# Fitting a nanobody to the helices of ParE

This site on ParE, a plasmid stabilization system protein from Alphaproteobacteria, mixes greasy side chains with charged ones on a mostly helical surface. A binder has to cover the first kind without stranding the second away from water.

The target sequence: MRVAFSTEARRDLRYIAVFISADSLGAAFKLVGELETACLGLADHPQRYELVPGFEHLAYRRRPLGNYAIIYAVSDTILIVRVLHSAMDLSTALGD

The starting nanobody: EVQLVESGGGLVQAGGSLRLFCAASGFTVSTYLMAWLRQAPGKRREWVAMIYIAGMTLYADSVKDRFTISRDNAKNTVSLQMNSLKPEDTAIYFCAAYNGNAAYSGDDSIHWGQGTQVTVSS

Structure prediction before any mutation:
Amino acid sequence: MRVAFSTEARRDLRYIAVFISADSLGAAFKLVGELETACLGLADHPQRYELVPGFEHLAYRRRPLGNYAIIYAVSDTILIVRVLHSAMDLSTALGD
Amino acid sequence: EVQLVESGGGLVQAGGSLRLFCAASGFTVSTYLMAWLRQAPGKRREWVAMIYIAGMTLYADSVKDRFTISRDNAKNTVSLQMNSLKPEDTAIYFCAAYNGNAAYSGDDSIHWGQGTQVTVSS
């Protein structure tokens, strides 16, 4: 099963790489690498993570990783919708 | 054993071009997150460009549209094409690799090359 990234998810990964690098280049590099690997790993048993409450009509699922959450949807492919900090308000971040 | 060896650095005039290469051994470049970083004298190391396992590329704003990161899986190299060079681009350039499968203890998951000097003269 193929994994694809939305425009917004690509921007989320860019943001994480750029702004976290101000604290530690090594930590930022490790984090974005872990996040990408977790996104690609959703090709294996993609429905094993819970649906996002309030977004069941879009079939969004959430994979937590550290202080981040990967928001994705499963169809013919796996679409990575967003990569968000866990403290973010999902209604605002995912948009109505 | 993971090794990264940078090459292609040198002296170039402002407005010129240079291509850096990072030769990898001990792993396949398409299975790691790969990046170029740089450190100017007296400054902290800064991120320049990344190429993700999935093939997405990402650039620092200061080099966007002038630098291009690419990957050659057949030669197991990552390169950085640098166009329209400015004196501000003078730095030691480092290749880095991150093992995305580092579900293990993770501290040895980032590998660095020794760096290659790029000097851009006025």

All structures and binding changes here are computed, not measured. Residues are numbered sequentially along each chain, with no antibody scheme. Mutations are always in the binder, and each design builds on the best so far, the current lead.

## CDR3 and CDR2

The first design makes A102->S in CDR3, where alanine has no stable contact with ParE. Next to the starting nanobody, it is predicted to bind about equally well. Serine finds no partner either, and alanine stays.

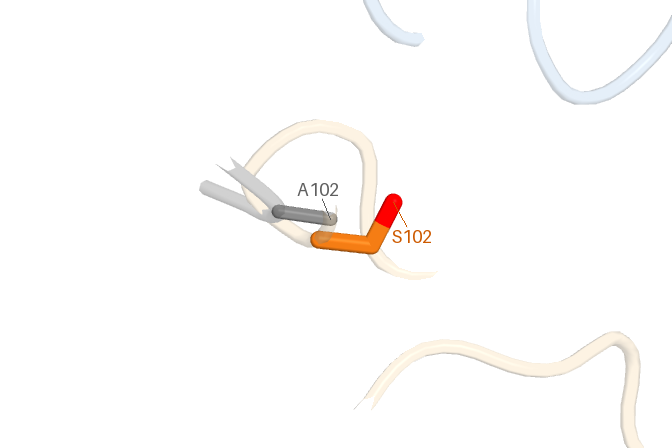
A102->S, with the old side chain gray and the new one orange; target residues, blue in close-ups, are too distant to appear here. The close-ups each come from a single predicted structure, whose polar contacts are dashed; the text follows the consensus of the predictions, so the two can differ.

M50->E/I110->T alters two residues that lie against target F29, with CDR3's I110 also meeting G26. The pair is expected to weaken the complex and is dropped. No reliable pose emerges, but polar groups probably suit the phenyl ring poorly.

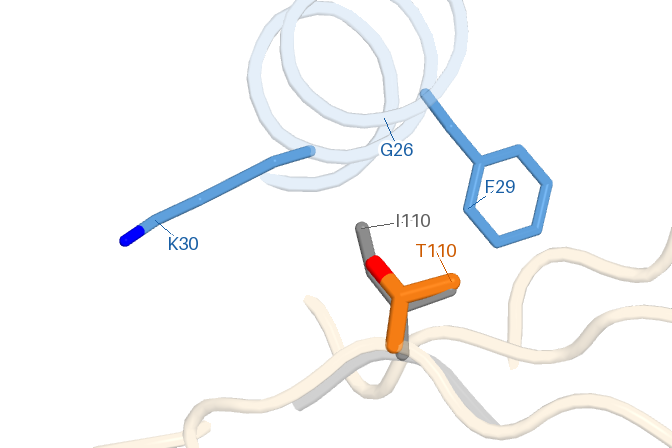
I110->T beside target G26, F29 and K30.

In CDR2, Y52->R/Y59->R replaces one tyrosine resting on target L13, V32 and E36 and another with no lasting contact. Predicted binding is impaired, so both tyrosines stay. The geometry is uncertain, though a charge at 52 may sit badly beside hydrocarbon.

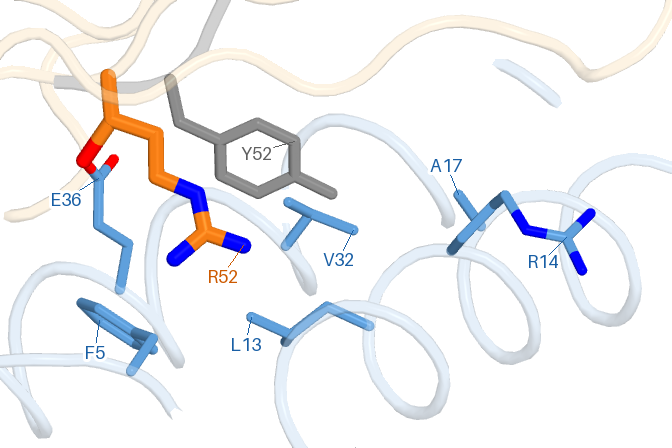
Y52->R with target L13, R14, V32 and E36.

Y98->L removes a CDR3 ring that covers target F29, K30 and G33. What follows is a predicted loss of binding, and the current lead stands. Without a dependable pose, one can only guess that the shorter, branched leucine fits poorly.

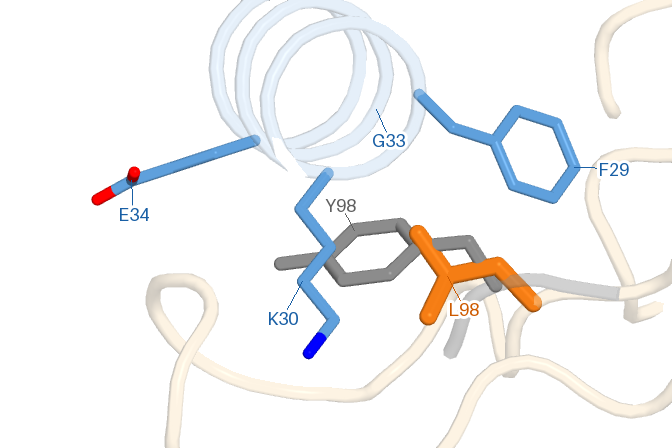
Y98->L near target F29, K30, G33 and E34.

Y52->F takes the hydroxyl off the ring touching target L13, V32 and E36. Carrying it, the nanobody is predicted to bind more strongly and becomes the current lead. The ring keeps its partners, while binder W47 gains target R14 and A17, and binder L58 gains R10. Perhaps the hydroxyl is costly to bury.

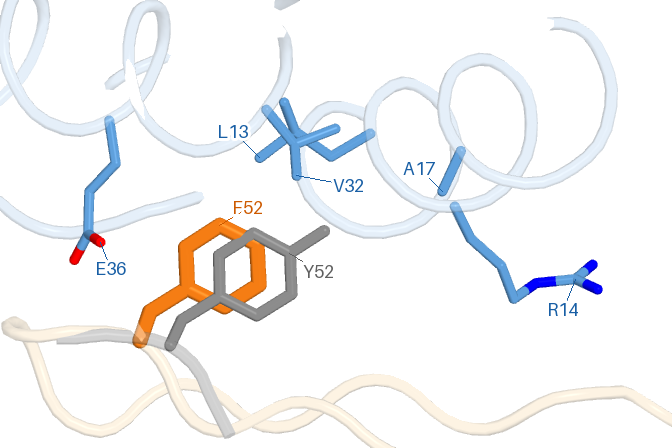
Y52->F among target L13, V32 and E36.

## CDR1 and the neighboring loops

L33->Y/N99->D changes a CDR1 leucine lying on target F29 and V32, and a CDR3 asparagine with no regular partner. With these mutations the modelled complex strengthens, and both carry forward.

The pose shifts. Binder Y33 and F52 both meet target F29 and G33, and binder W47 hydrogen-bonds to S21. F52 leaves target L13 and E36, and binder R45 leaves L25. D99 has no stable contact, which points toward the new ring, though this design cannot separate the two.

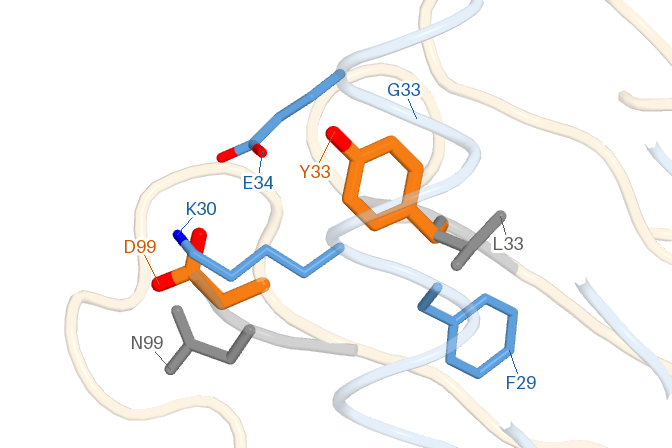
L33->Y/N99->D near target F29, K30 and G33, with the old binder overlaid on the new pose.

A102->Q/I110->W enlarges two CDR3 residues. In the current lead, A102's backbone hydrogen-bonds to target K30, and I110 rests on L25 and G26. This variant is predicted to bind far worse and is discarded. W110 keeps those partners, but Q102 only grazes K30, and binder S105 loses its backbone bonds to target S24 and A27. The added bulk may displace the loop.

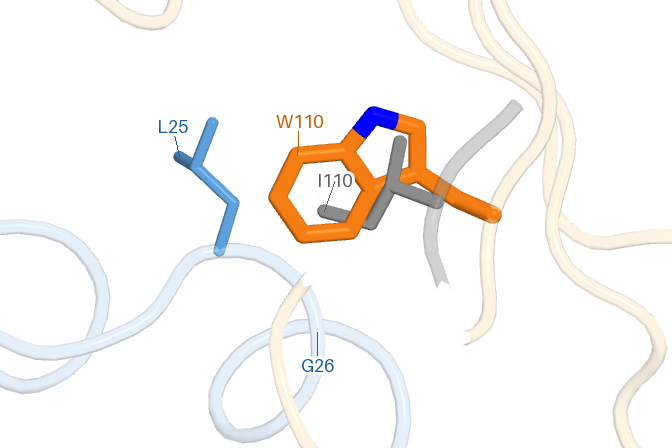
I110->W against target L25 and G26.

## The CDR2 face

F52->W enlarges the ring that now sits on target F29, V32 and G33. It is expected to weaken the complex, so phenylalanine stays. Tryptophan meets target L13, V32 and E36, while hydrogen bonds from binder W47 to S21 and from binder M56's backbone to E36 disappear. The larger ring seems to fit at its neighbors' expense.

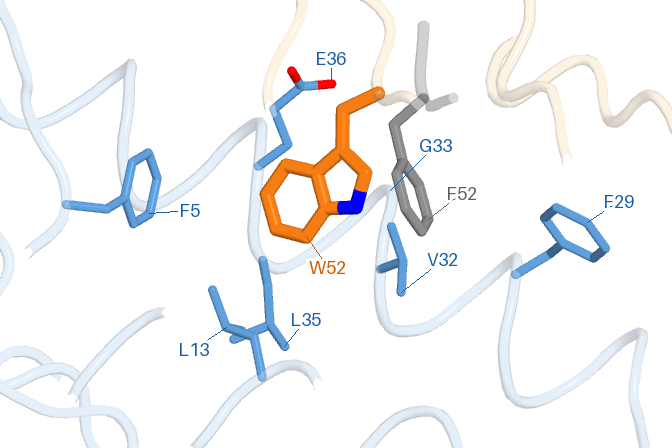
F52->W among target L13, F29, V32 and E36.

L58->D puts an acid where leucine touches target L13. Computed binding is severely impaired, and the mutation is dropped. D58 does form a salt bridge with target R14, but the pose shifts, parting binder W47 from A17 and S21, and binder M50 from F29. The ion pair apparently cannot repay the lost packing.

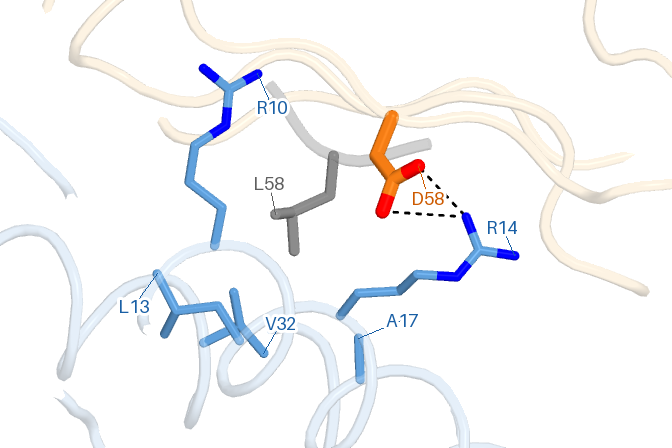
L58->D near target R10, L13 and R14.

## Around the target's loop and F29

Y59->F/D107->S changes a tyrosine that just brushes target R14, and a CDR3 aspartate that hydrogen-bonds to target S24 and the backbone of L25 and G26. The predicted result is weaker binding, and neither is kept. F59 still brushes R14, but S107 disengages and binder S105 loses its backbone bonds. Losing the carboxylate, a good partner for backbone amides at a helix start, is the likelier cause.

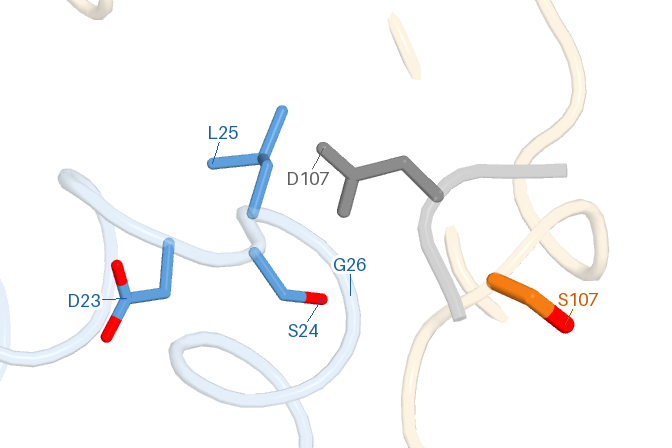
D107->S beside target D23, S24, L25 and G26.

M50->L swaps the methionine on target F29 for a branched side chain. Carrying it, the nanobody is predicted to be a weaker binder than the current lead, so methionine stays. Leucine also touches F29, and the contacts do not explain the loss.

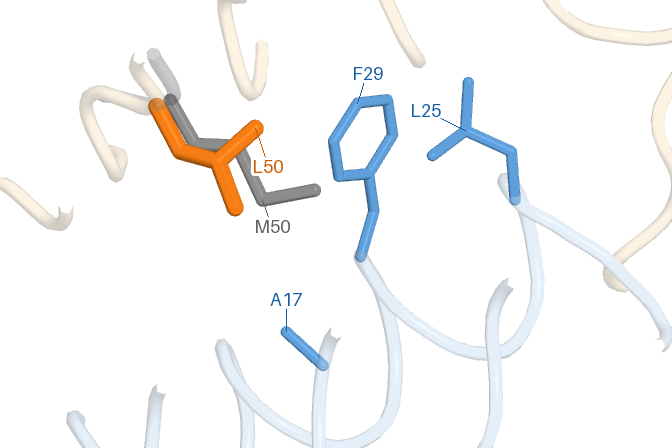
M50->L with target A17, L25 and F29.

Y98->M replaces the ring now lying on target G26 and F29. Owing to this mutation, the modelled complex strengthens, giving a new current lead. Methionine keeps both partners and adds K30. Since leucine fares worse here in an earlier background, a flexible, unbranched shape may matter more than greasiness alone.

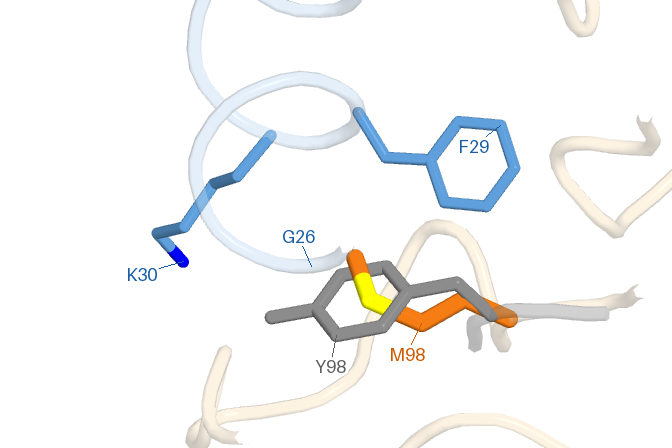
Y98->M against target G26, F29 and K30.

## Along the helix from A27 to E36

I53->T/S105->G alters a CDR2 residue that skims target E36, and a CDR3 serine that touches target K30 and bonds backbone to backbone with A27. Next to the current lead, this variant is predicted to bind better, and it takes over. T53's backbone hydrogen-bonds to E36, while G105 keeps the A27 bond but gives up K30. Either mutation might help its loop settle.

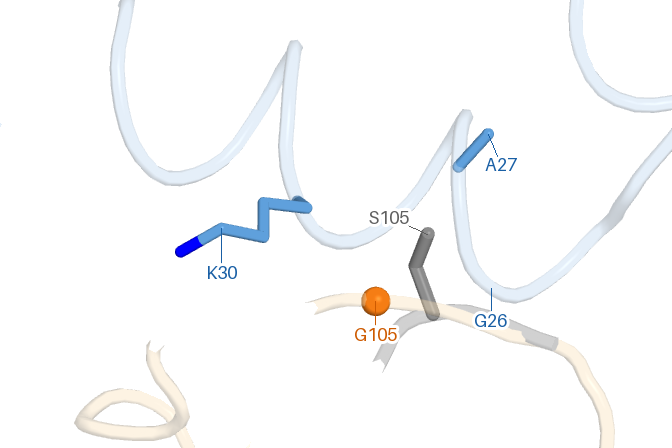
S105->G near target G26, A27 and K30.

Y33->A/A54->G trims the ring on target F29 and G33, along with a CDR2 alanine that touches E36 and bonds to it through the backbone. The pair is expected to leave binding about unchanged and is not adopted. A33 still reaches F29, and G54 keeps the bond. Binder I110 gains F29, perhaps offsetting losses that include binder A102's bond to K30.

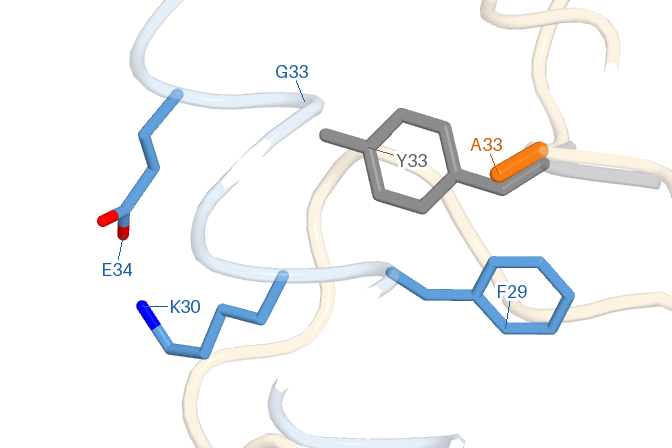
Y33->A with target F29, K30 and G33.

Y33->L restores the starting residue in place of that same ring on target F29 and G33. Predicted binding is sharply impaired, so tyrosine stays. Leucine touches only F29, binder F52 slips off that residue, and binder W47 and G55 lose their bonds to S21 and E36. Because alanine is tolerated, at least alongside A54->G, leucine's branched shape may be more to blame than the missing ring.

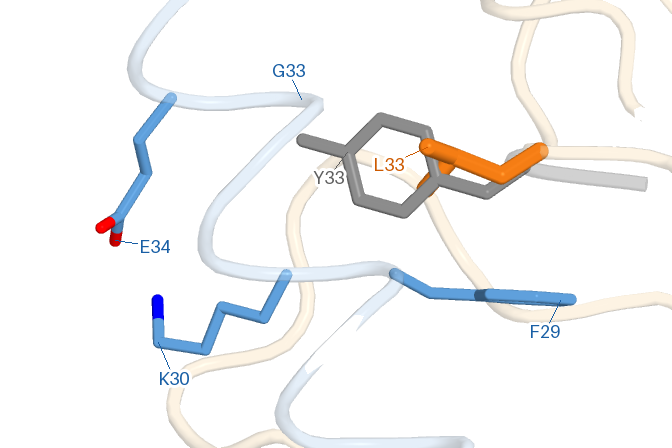
Y33->L with target F29, K30 and G33.

## The patch around the target's L13

L58->W/Y104->W replaces a leucine lying on target L13 and R14, and a CDR3 tyrosine in glancing contact with K30. A large predicted loss follows, and the current lead stands. W58 meets target R10 and L13, W104 has no stable partner, and binder A54 and G55 lose their backbone bonds to E36. Bulk at 58 may push CDR2 aside, though neither mutation is tested alone.

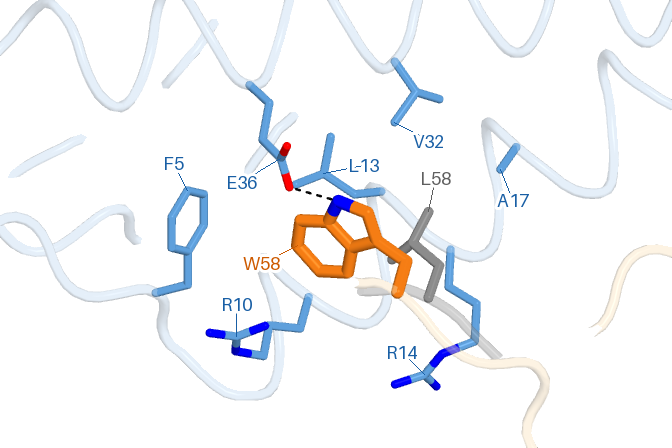
L58->W among target R10, L13 and R14.

M56->G removes a CDR2 side chain that spans target F5, L13 and E36. Without it, the nanobody is predicted to bind far more weakly, and methionine stays. Glycine hardly reaches E36, and the backbone bonds from binder A54 and G55 vanish too. Methionine probably both fills the patch and steadies the loop.

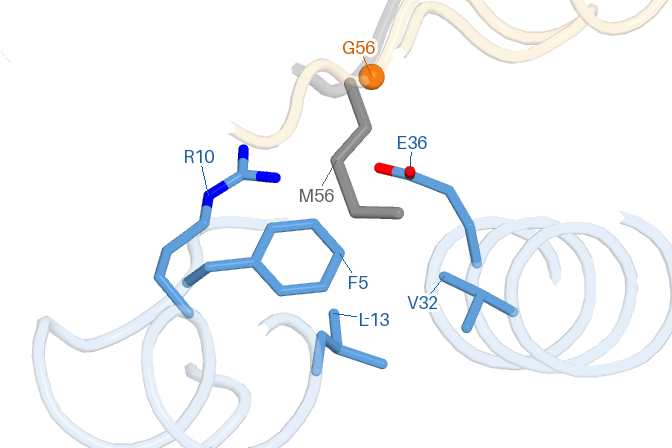
M56->G near target F5, L13 and E36.

## What ParE wants from a binder

The best design carries L33->Y/Y52->F/I53->T/Y98->M/N99->D/S105->G and is predicted to bind far better than the start, with a confidently modelled interface.

Its sequence: EVQLVESGGGLVQAGGSLRLFCAASGFTVSTYYMAWLRQAPGKRREWVAMIFTAGMTLYADSVKDRFTISRDNAKNTVSLQMNSLKPEDTAIYFCAAMDGNAAYGGDDSIHWGQGTQVTVSS

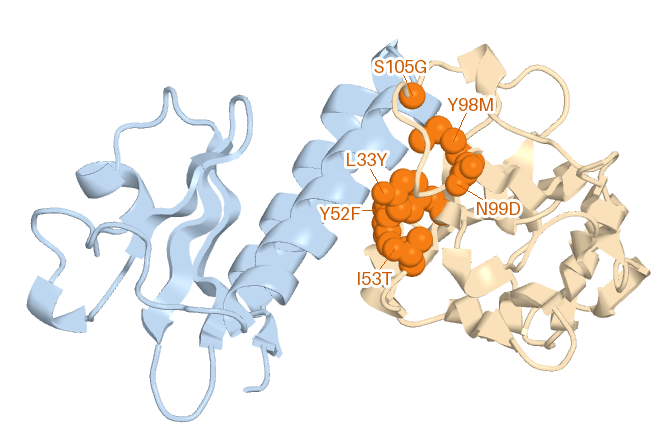
The final complex, with ParE pale blue, the nanobody pale orange and side chains that differ from the start as orange spheres.

The predictions favor a closely fitted hydrophobic cover for target F29: methionine at binder positions 50 and 98, phenylalanine at 52, and tyrosine over leucine at 33. Binder M56 and L58 cover the patch around target L13, while binder L37, I110 and W112 surround L25.

Polar anchors frame this core. The binder's backbone from 53 to 56 holds target E36, and its W47 bonds to S21. In CDR3, the backbone engages target A27 and K30, while aspartate at 107 grips S24 and the start of the helix.

The predictions disfavor leucine at 33, 50 or 98, tryptophan at 52, glycine at 56 and an acid at 58. Paired mutations also caution against charge at 50 or 52 and extra bulk at 58 or 110. In these models, a new contact is seldom worth disturbing the packing and hydrogen bonds already in place.